# Mutations in a minibinder against epoxyqueuosine reductase QueH

The target was epoxyqueuosine reductase QueH from Spirochaetota, possibly a single domain of it: MSRGKTGTHYSLLMDNCLSALKGVEKLALHSCCGPCSSACIVRLASHFEITVFYYNPNIDTLDEYTHRAGEQRRLIAEMPTPNPVQFVDACYTPAEFEAVANPFGAEQEGGSRCTACYALRLERTAIFAREREIPWMCSTLSVSPMKDAVRINEIGNRVAEKHGIKWLWSDFKKQNGYQQSIALSREYGLYRQDYCGCRWSRQARCEQVRQKLSDDCTDRHM

The starting binder was an 87-residue minibinder: DDDDDDDDEEEEYEDVREDIEDLLLYYKERAINPDDERELKEVEKLLKQIRSLDFSDLYALNIKSGFGFYTMDEFIKLMEEALKKSQ

A model of the two together, with the target as the first chain:
Amino acid sequence: MSRGKTGTHYSLLMDNCLSALKGVEKLALHSCCGPCSSACIVRLASHFEITVFYYNPNIDTLDEYTHRAGEQRRLIAEMPTPNPVQFVDACYTPAEFEAVANPFGAEQEGGSRCTACYALRLERTAIFAREREIPWMCSTLSVSPMKDAVRINEIGNRVAEKHGIKWLWSDFKKQNGYQQSIALSREYGLYRQDYCGCRWSRQARCEQVRQKLSDDCTDRHM
Amino acid sequence: DDDDDDDDEEEEYEDVREDIEDLLLYYKERAINPDDERELKEVEKLLKQIRSLDFSDLYALNIKSGFGFYTMDEFIKLMEEALKKSQ
């Protein structure tokens, strides 16, 4: 049974698009985190002047937001790129996330709540791109093995078209992109977060840790 | 479509293999006890097994990106059960 369109298909569509560019253009890159953006910047910075747009109202505390945003800023300052990369911090606006996420409650990660979260962040990126007259946009969201590139591309293309922005078809985990993000994170000593960002993902991670510690204790006393 | 079926099958094979390998690496990077050499050895064993499977065996695993949020032990168990069925 076919799996339908693959992440590899999206990654190849991106390669075709990049090869057709007639020079260095501008691109708004929504970044969920420094590690994911590192692989994206390496792959894209020879084709674009990238503006990294850091809009993540889903992150559950100001302290965590500030830490992750600081790591993003540091990466951009330290990593050499063939074309300029700019950083724009959209600032911490958790009420915007709560408004779209609360109706779904404690759904499993990857469900309707996460879909609404992607749509919120990608549409705000499209609005930002329009306001700054940046013709292209994409997102680091597809670097994670836990995120569905088909859904991300569908949402991204829809919100980009709505706002007159070109969406860059992509699956950044493909062609060793996830592995590269790990290698670059080690190279630059980036903070590696162990949950997506929202309170539900934090709670899910805490439960995973609690269950593992309980299972290890039980297994030892069998 | 007049696109070669071999190209589509190769694309799907590599896509599925990379998804599974990335998930194993994802769980390795998120290990609760990173000093536990047993978990590292189990991940490395599974990576070798995945790389030796042909397409029908990989496809039978029915694992893709965006797969649910399991603990590392649960994912390893799921992988082992799926590999058994592919035999």
């Amino acid at each position: 049974m076919s799996r339908g369109k693959t992440g590899t298909h999206y990654s190849l569509l991106m390669d075709n698009c990049l090869s057709a560019l007639k020079g260095v253009e501008k691109l708004a890159l929504h970044s969920c985190c420094g590690p994911c953006s590192s692989a994206c910047i390496v792959r894209l910075a020879s084709h674009f002047e990238i503006t990294v747009f850091y809009y993540n109202p889903n992150i559950d505390t100001l302290d965590e937001y500030t830490h992750r945003a600081g790591e993003q800023r540091r990466l951009i300052a330290e990593m050499p790129t063939p074309n300029p990369v700019q950083f724009v911090d959209a600032c911490y606006t958790p009420a915007e996330f709560e408004a779209v996420a609360n109706p779904f409650g404690a759904e499993q990660e990857g469900g309707s709540r996460c879909t609404a979260c992607y749509a919120l962040r990608l549409e705000r990126t499209a609005i930002f791109a329009r306001e700054r007259e940046i013709p292209w946009m994409c997102s680091t969201l597809s670097v994670s093995p836990m995120k569905d590139a088909v859904r991300i591309n569908e949402i991204g293309n829809r919100v980009a078209e709505k706002h007159g922005i070109k969406w860059l078809w992509s699956d950044f985990k493909k062609q060793n992109g996830y592995q590269q993000s790990i290698a670059l994170s080690r190279e630059y000593g980036l903070y590696r977060q162990d949950y997506c960002g929202c309170r539900w993902s934090r709670q899910a991670r805490c439960e995973q840790v609690r269950q593992k510690l309980s299972d290890d204790c039980t297994d030892r006393h069998m | 479509d007049d696109d070669d079926d071999d190209d589509d099958e190769e694309e799907e094979y590599e896509d599925v293999r990379e998804d599974i390998e990335d998930l194993l690496l994802y769980y390795k990077e998120r290990a609760i006890n990173p000093d536990d050499e047993r978990e590292l050895k189990e991940v490395e064993k599974l990576l070798k097994q995945i790389r030796s499977l042909d397409f029908s065996d990989l496809y039978a695993l029915n694992i893709k990106s965006g797969f649910g949020f399991y603990t590392m032990d649960e994912f390893i168990k799921l992988m082992e059960e799926a590999l058994k069925k592919s035999q």

All structures and binding effects described here were predicted by computation, and none was measured.

The binder's first helix ran from the target's N-terminal loop, past Lys174 and a nonpolar patch of Pro145, Met146 and Tyr178, to a basic region comprising Arg186, Arg192, Arg205 and Lys212. Each design was made from, and compared with, the best so far, called the baseline.

## Phe67His

The binder was changed by Phe67His, with no net effect on predicted binding. This loop phenylalanine had only grazed the target's Met146, and histidine made no steady contact, so little was apparently at stake in this pose. The baseline was unchanged.

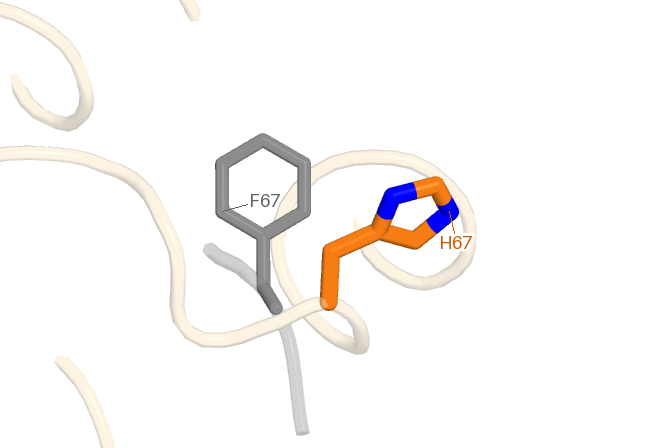
Phe67His, with no target residue near enough to draw; close-ups show old side chains in gray, new ones in orange and target residues in blue. The close-ups each come from a single predicted structure, whose polar contacts are dashed; the text counts only contacts that most of the models share.

## Asp15Ser, Leu23Lys and Arg38Lys

With Asp15Ser, Leu23Lys and Arg38Lys, the binder was predicted to grip about as well, and the baseline stood. In the first helix, Ser15 gave up aspartate's contacts with target residues 6 to 8 and replaced its salt bridge to Lys174 with a hydrogen bond. Lys23 lay against the target's Met146 as leucine had, and position 38 stayed off the interface. A new contact between binder Tyr59 and target Thr6 may have offset the losses.

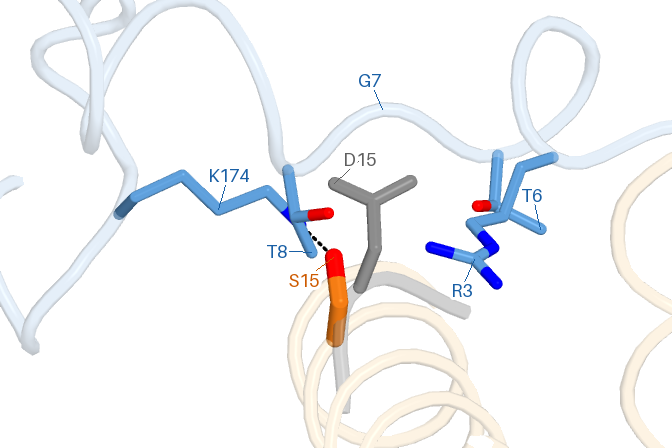
Asp15Ser beside target Thr6, Gly7, Thr8 and Lys174.

## Asp19Trp, Leu23Ile and Ile32Leu

For Asp19Trp, Leu23Ile and Ile32Leu, the computed verdict was a large loss, and the design was dropped. The original first-helix residues had met the target's Lys174, Met146, and Val209 with Lys212, respectively. The variant could not be placed reliably, so its contacts offered no explanation. Exchanging a salt-bridging aspartate for a bulky indole was a plausible but unisolated cause.

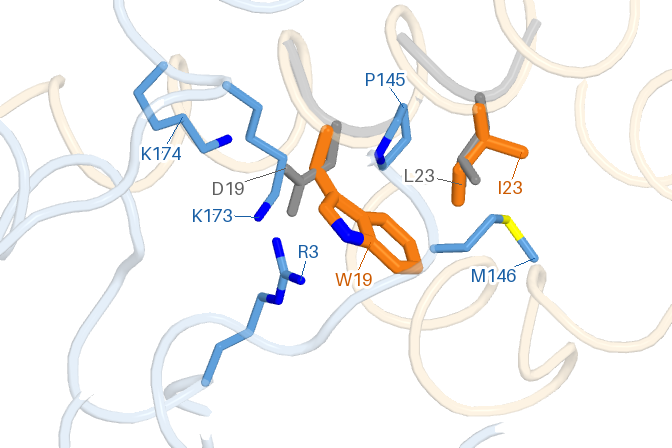
Asp19Trp and Leu23Ile, laid onto the earlier pose, near target Pro145, Met146, Lys173 and Lys174.

## Glu18Asp and Glu29Tyr

A binder carrying Glu18Asp and Glu29Tyr was expected to fall far short of the baseline and was discarded. Glu18 had rested on the target's Lys174 and hydrogen-bonded to the backbone of Gln175 and Asn176; the shorter aspartate held none of these. Tyr29 still touched the target's Ile182, but only a backbone hydrogen bond to Arg192 replaced the salt bridges to Arg186 and Arg192. The pose shifted, and either lost reach or lost charge could have contributed.

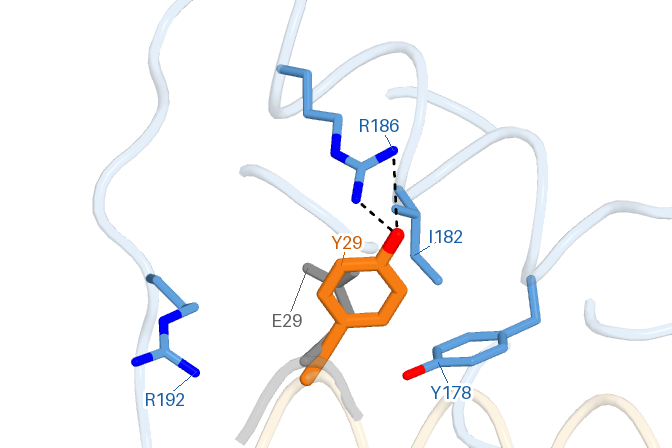
Glu29Tyr among target Tyr178, Ile182, Arg186 and Arg192.

## Asp73Trp

Asp73Trp made the modelled binding no different and was not kept. In the fourth helix, a salt bridge to the target's Lys212 became a glancing contact, while binder Asp36 came near the like-charged target Asp216. That bridge was apparently dispensable.

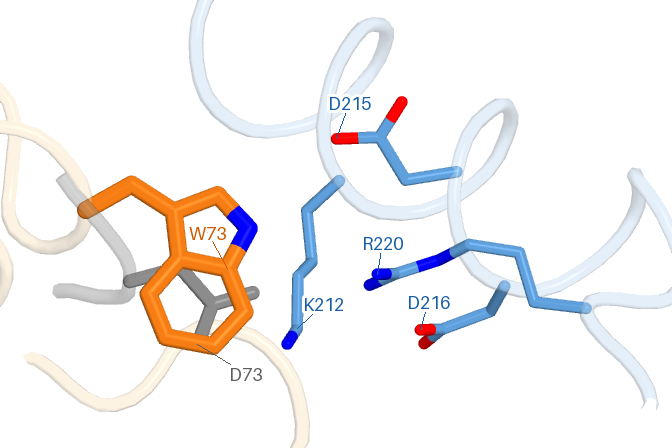
Asp73Trp near target Lys212, Asp215, Asp216 and Arg220.

## Pro34Asp

The binder was changed by Pro34Asp, and predicted binding was enhanced. At the end of the first helix, proline had made no steady contact, whereas aspartate formed salt bridges with the target's Arg205 and Lys212. The pose shifted: binder Asp36 also paired with Lys212 and Arg30 hydrogen-bonded to target Gln208, while binder Ile32 lost its packing. Charge complementarity probably explained the gain, and this became the baseline.

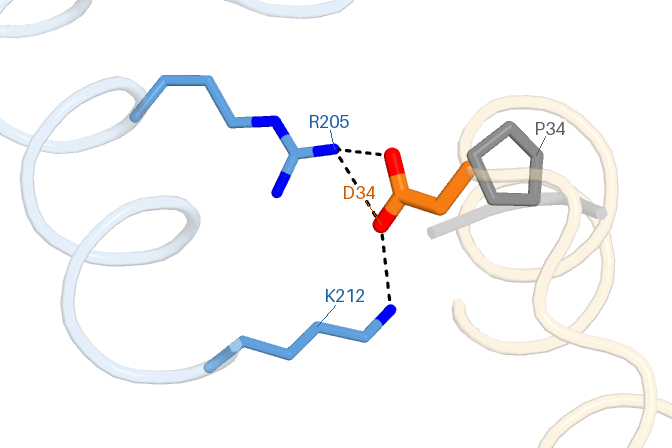
Pro34Asp with target Arg205 and Lys212, the old binder laid onto the new pose.

## Asp22Asn, Leu23Lys and Tyr26Trp

With Asp22Asn, Leu23Lys and Tyr26Trp, the binder gripped better in the prediction, and all three were carried forward. Asn22 kept its packing against the target's Pro145 and Tyr178 and added a hydrogen bond to the Lys173 backbone, which an amide can donate and a carboxylate cannot. Trp26 brought a larger ring to the same nonpolar patch. Lys23 settled on the target's Met146, which leucine had only brushed in this pose, and binder Tyr27 joined it. No single mutation could be credited.

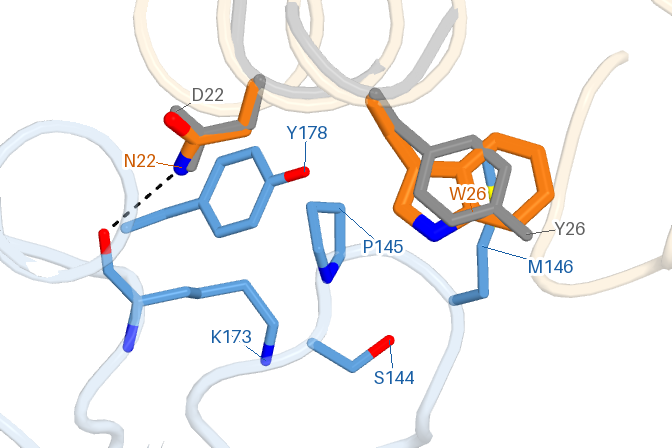
Tyr26Trp and Asp22Asn against target Ser144, Pro145, Met146, Lys173 and Tyr178.

## Glu11Leu and Leu78Glu

For Glu11Leu and Leu78Glu, the computed verdict was a gain, making this the new baseline. Glu11, early in the first helix, no longer had a steady partner, and leucine there packed against the target's Leu12. Position 78, in the fourth helix, touched the target in neither form. The hydrophobic contact was the likelier cause, though it was not isolated, and the gain came despite binder Glu18 losing a salt bridge to target Lys174.

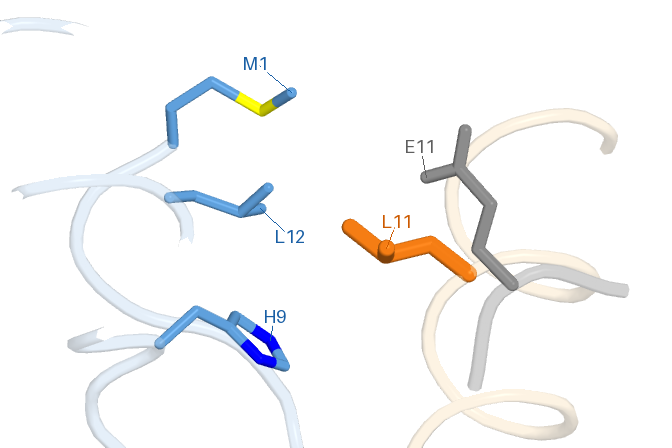
Glu11Leu near target Met1, His9 and Leu12.

## Glu21Gln and Arg30Gln

A binder including Glu21Gln and Arg30Gln was expected to track the baseline closely and did not replace it. Gln21 preserved the hydrogen bond to the target's Gln179, which needed no charge. Arg30 had hydrogen-bonded to target Gln208 and lain against the like-charged Arg205; glutamine merely skimmed both.

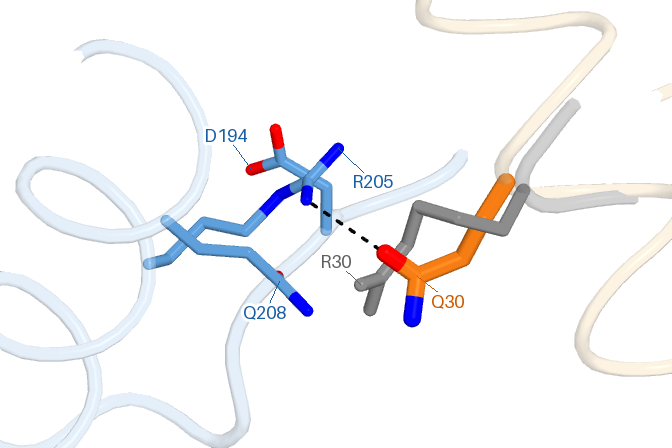
Arg30Gln near target Asp194, Arg205 and Gln208.

## Arg30Gln

Arg30Gln alone left predicted binding essentially unchanged and was not adopted. Glutamine again largely withdrew from the target's Arg205 and Gln208, so relief of repulsion may have balanced the lost contacts. By comparison, Glu21Gln in the preceding design also appeared neutral.

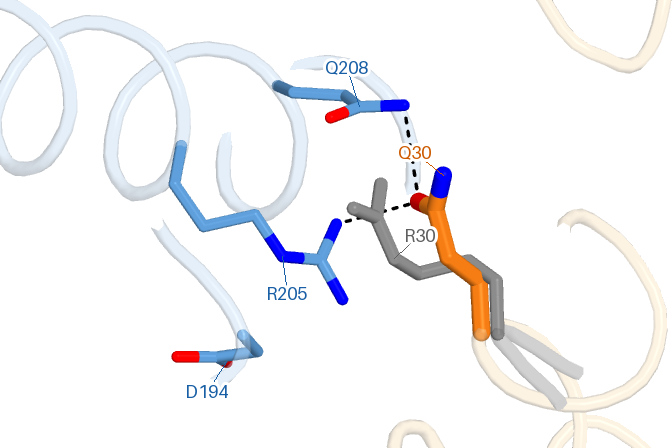
Arg30Gln with target Asp194, Arg205 and Gln208.

## Asp15Tyr and Glu21Ser

The binder was changed by Asp15Tyr and Glu21Ser; predicted binding was severely impaired, and neither was kept. Tyr15 found hydrogen bonds to the target's Asp171 and Tyr10 backbone but forfeited the Lys174 salt bridge and Thr6 hydrogen bond. Ser21 seemed too short to reach target Gln179. The pose shifted, and binder Glu29 parted from target Arg192. Since Ser15 had been tolerated in an earlier combination, tyrosine's bulk or the loss at position 21 seemed likelier causes than charge alone.

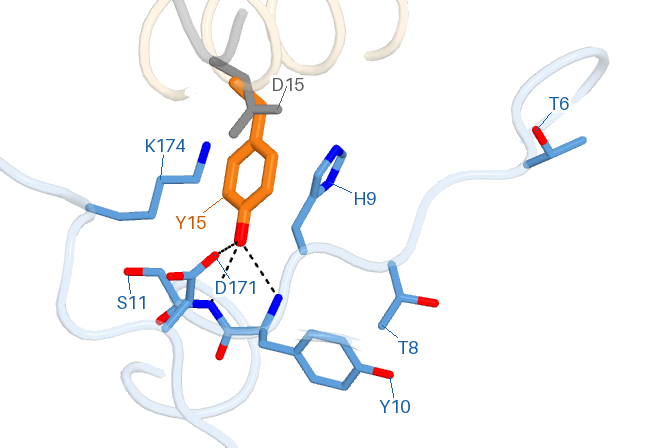
Asp15Tyr among target Thr6, His9, Tyr10, Asp171 and Lys174.

## Arg30Gln and Phe55Lys

With Arg30Gln and Phe55Lys, the modelled grip was worse, and the baseline remained. Phe55, in the third helix, had rested on the target's Thr6. Lysine lost that contact, and binder Glu12 lost its hydrogen bond to target His9. Gln30 again made only faint contacts and had been neutral alone, which pointed to Phe55Lys, perhaps because the ring steadied the target's N-terminal loop.

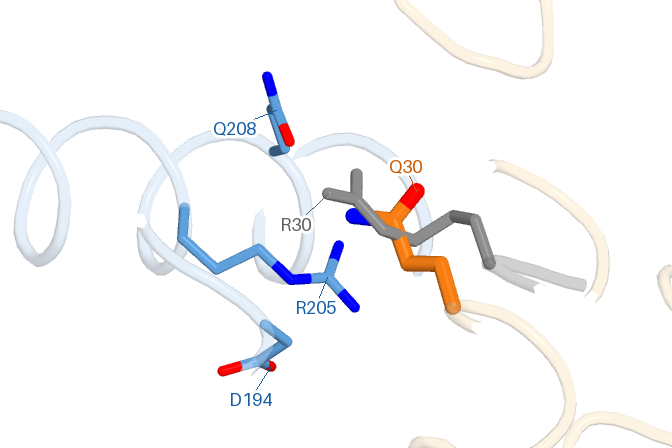
Arg30Gln beside target Asp194, Arg205 and Gln208.

## Glu29Gln

For Glu29Gln, the computed verdict was a loss, and glutamate was retained. It had packed on the target's Ile182 and formed salt bridges with Arg186 and Arg192, whereas glutamine scarcely reached the arginines. Because the two side chains are similar in size, the negative charge appeared to be what mattered, consistent with the earlier Tyr29 design.

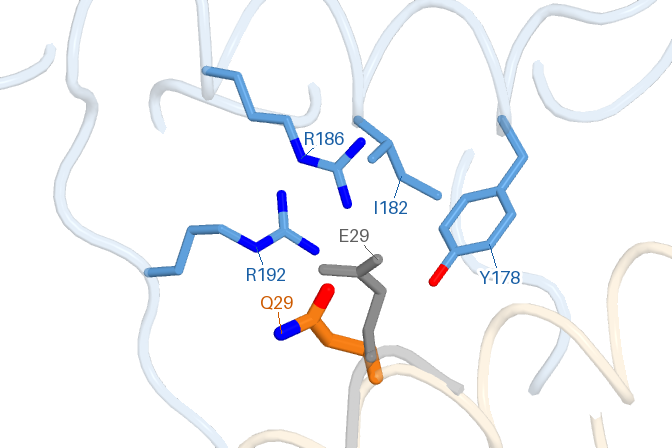
Glu29Gln facing target Ile182, Arg186 and Arg192.

## Leu11Gln, Asn22Met and Lys23Arg

A binder carrying Leu11Gln, Asn22Met and Lys23Arg was expected to underperform the baseline by a wide margin and was set aside. Polar Gln11 only brushed the target's Leu12. Met22 kept its packing but could not donate the hydrogen bond to target Lys173, while Arg23 still lay on Met146. Binder Glu12, Glu18 and Glu29 each lost a polar contact, suggesting a loosening along the helix that could not be assigned to one mutation.

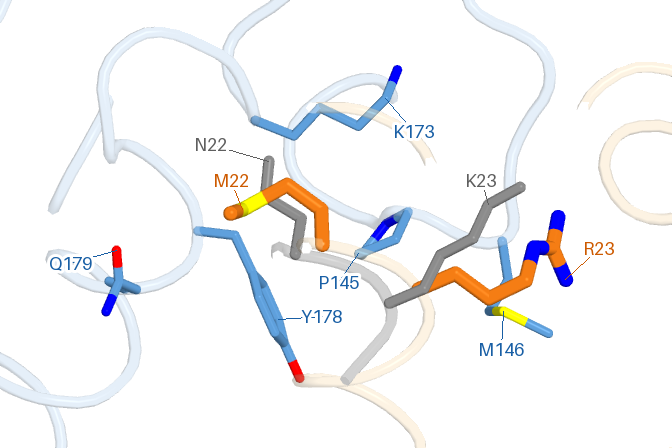
Asn22Met and Lys23Arg near target Pro145, Met146, Lys173 and Tyr178.

## Leu11Glu and Glu18Phe

Leu11Glu and Glu18Phe made predicted binding far worse and were not kept. Glu11 gave up the contact with the target's Leu12. Phe18, unable to hydrogen-bond through its side chain, lost the backbone bonds to Gln175 and Asn176 and only grazed the latter. Binder Glu12 and Asp15 also lost contacts with target His9. Both mutations plausibly contributed.

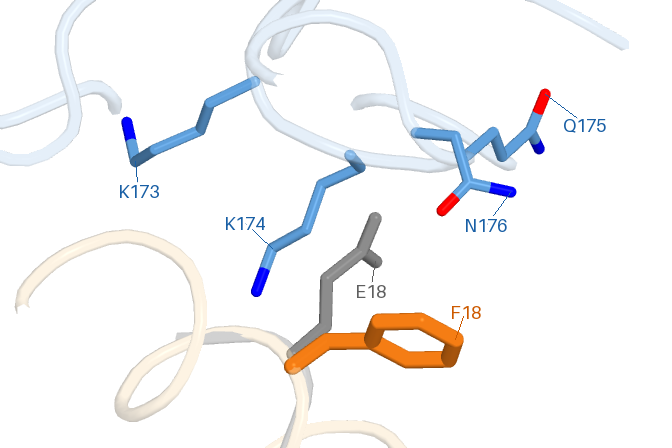
Glu18Phe beside target Lys173, Lys174, Gln175 and Asn176.

## Glu12Asn, Tyr59Phe and Phe67Lys

The binder was changed by Glu12Asn, Tyr59Phe and Phe67Lys; a large impairment was predicted, and the baseline stood. Glu12 had lain along the target's Gly4 and Lys5, hydrogen-bonding to Thr6 and His9. Tyr59, in the third helix, had touched Thr6, and Phe67 by now rested on target Met146, Lys147 and Asp148. None of the replacements held a steady contact, the pose shifted, and binder Asp15 lost its bridge to target Lys174. The individual costs could not be separated.

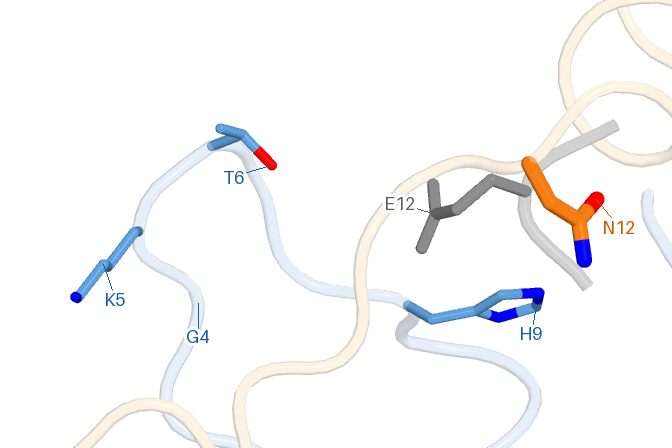
Glu12Asn near target Gly4, Lys5, Thr6 and His9.

## What the target wants from a binder

The best design combined Glu11Leu, Asp22Asn, Leu23Lys, Tyr26Trp, Pro34Asp and Leu78Glu. It had a confidently modelled interface and was predicted to bind far better than the start: DDDDDDDDEELEYEDVREDIENKLLWYKERAINDDDERELKEVEKLLKQIRSLDFSDLYALNIKSGFGFYTMDEFIKEMEEALKKSQ

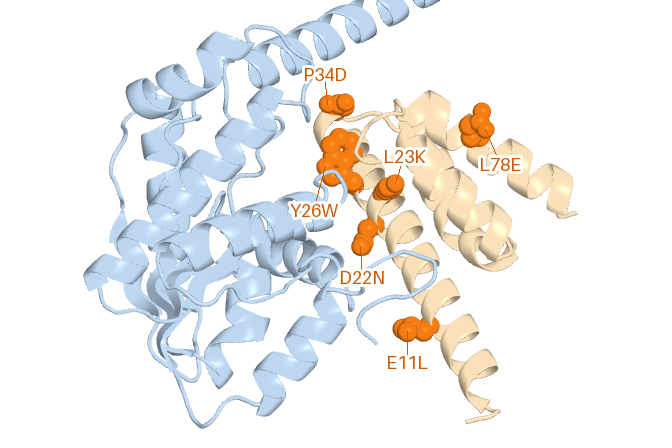
The final complex, with the target pale blue, the binder pale orange and side chains differing from the start as orange spheres.

The predictions favored a long first helix matched to each region it crossed. The clearest evidence was for acids at binder positions 29 and 34, facing the target's Arg186, Arg192, Arg205 and Lys212. Combined mutations suggested glutamates at 12 and 18 to hydrogen-bond with the target's loops, small polar or acidic residues at 15 and 19 beside Lys174, and a side chain at 21 long enough to reach Gln179.

The nonpolar surfaces appeared to favor leucine at binder position 11 against target Leu12, and Asn22, Lys23 and Trp26 around the Pro145 patch, supported by aromatic rings at 55, 59 and 67. Positions 30 and 73 tolerated the substitutions tried.

The predictions argued against neutralizing binder Glu29 or putting lysine at 55. Less certainly, because other mutations accompanied them, they disfavored aromatics at 15, 18 and 19, shorter side chains at 12, 18 and 21, and polar residues at 11.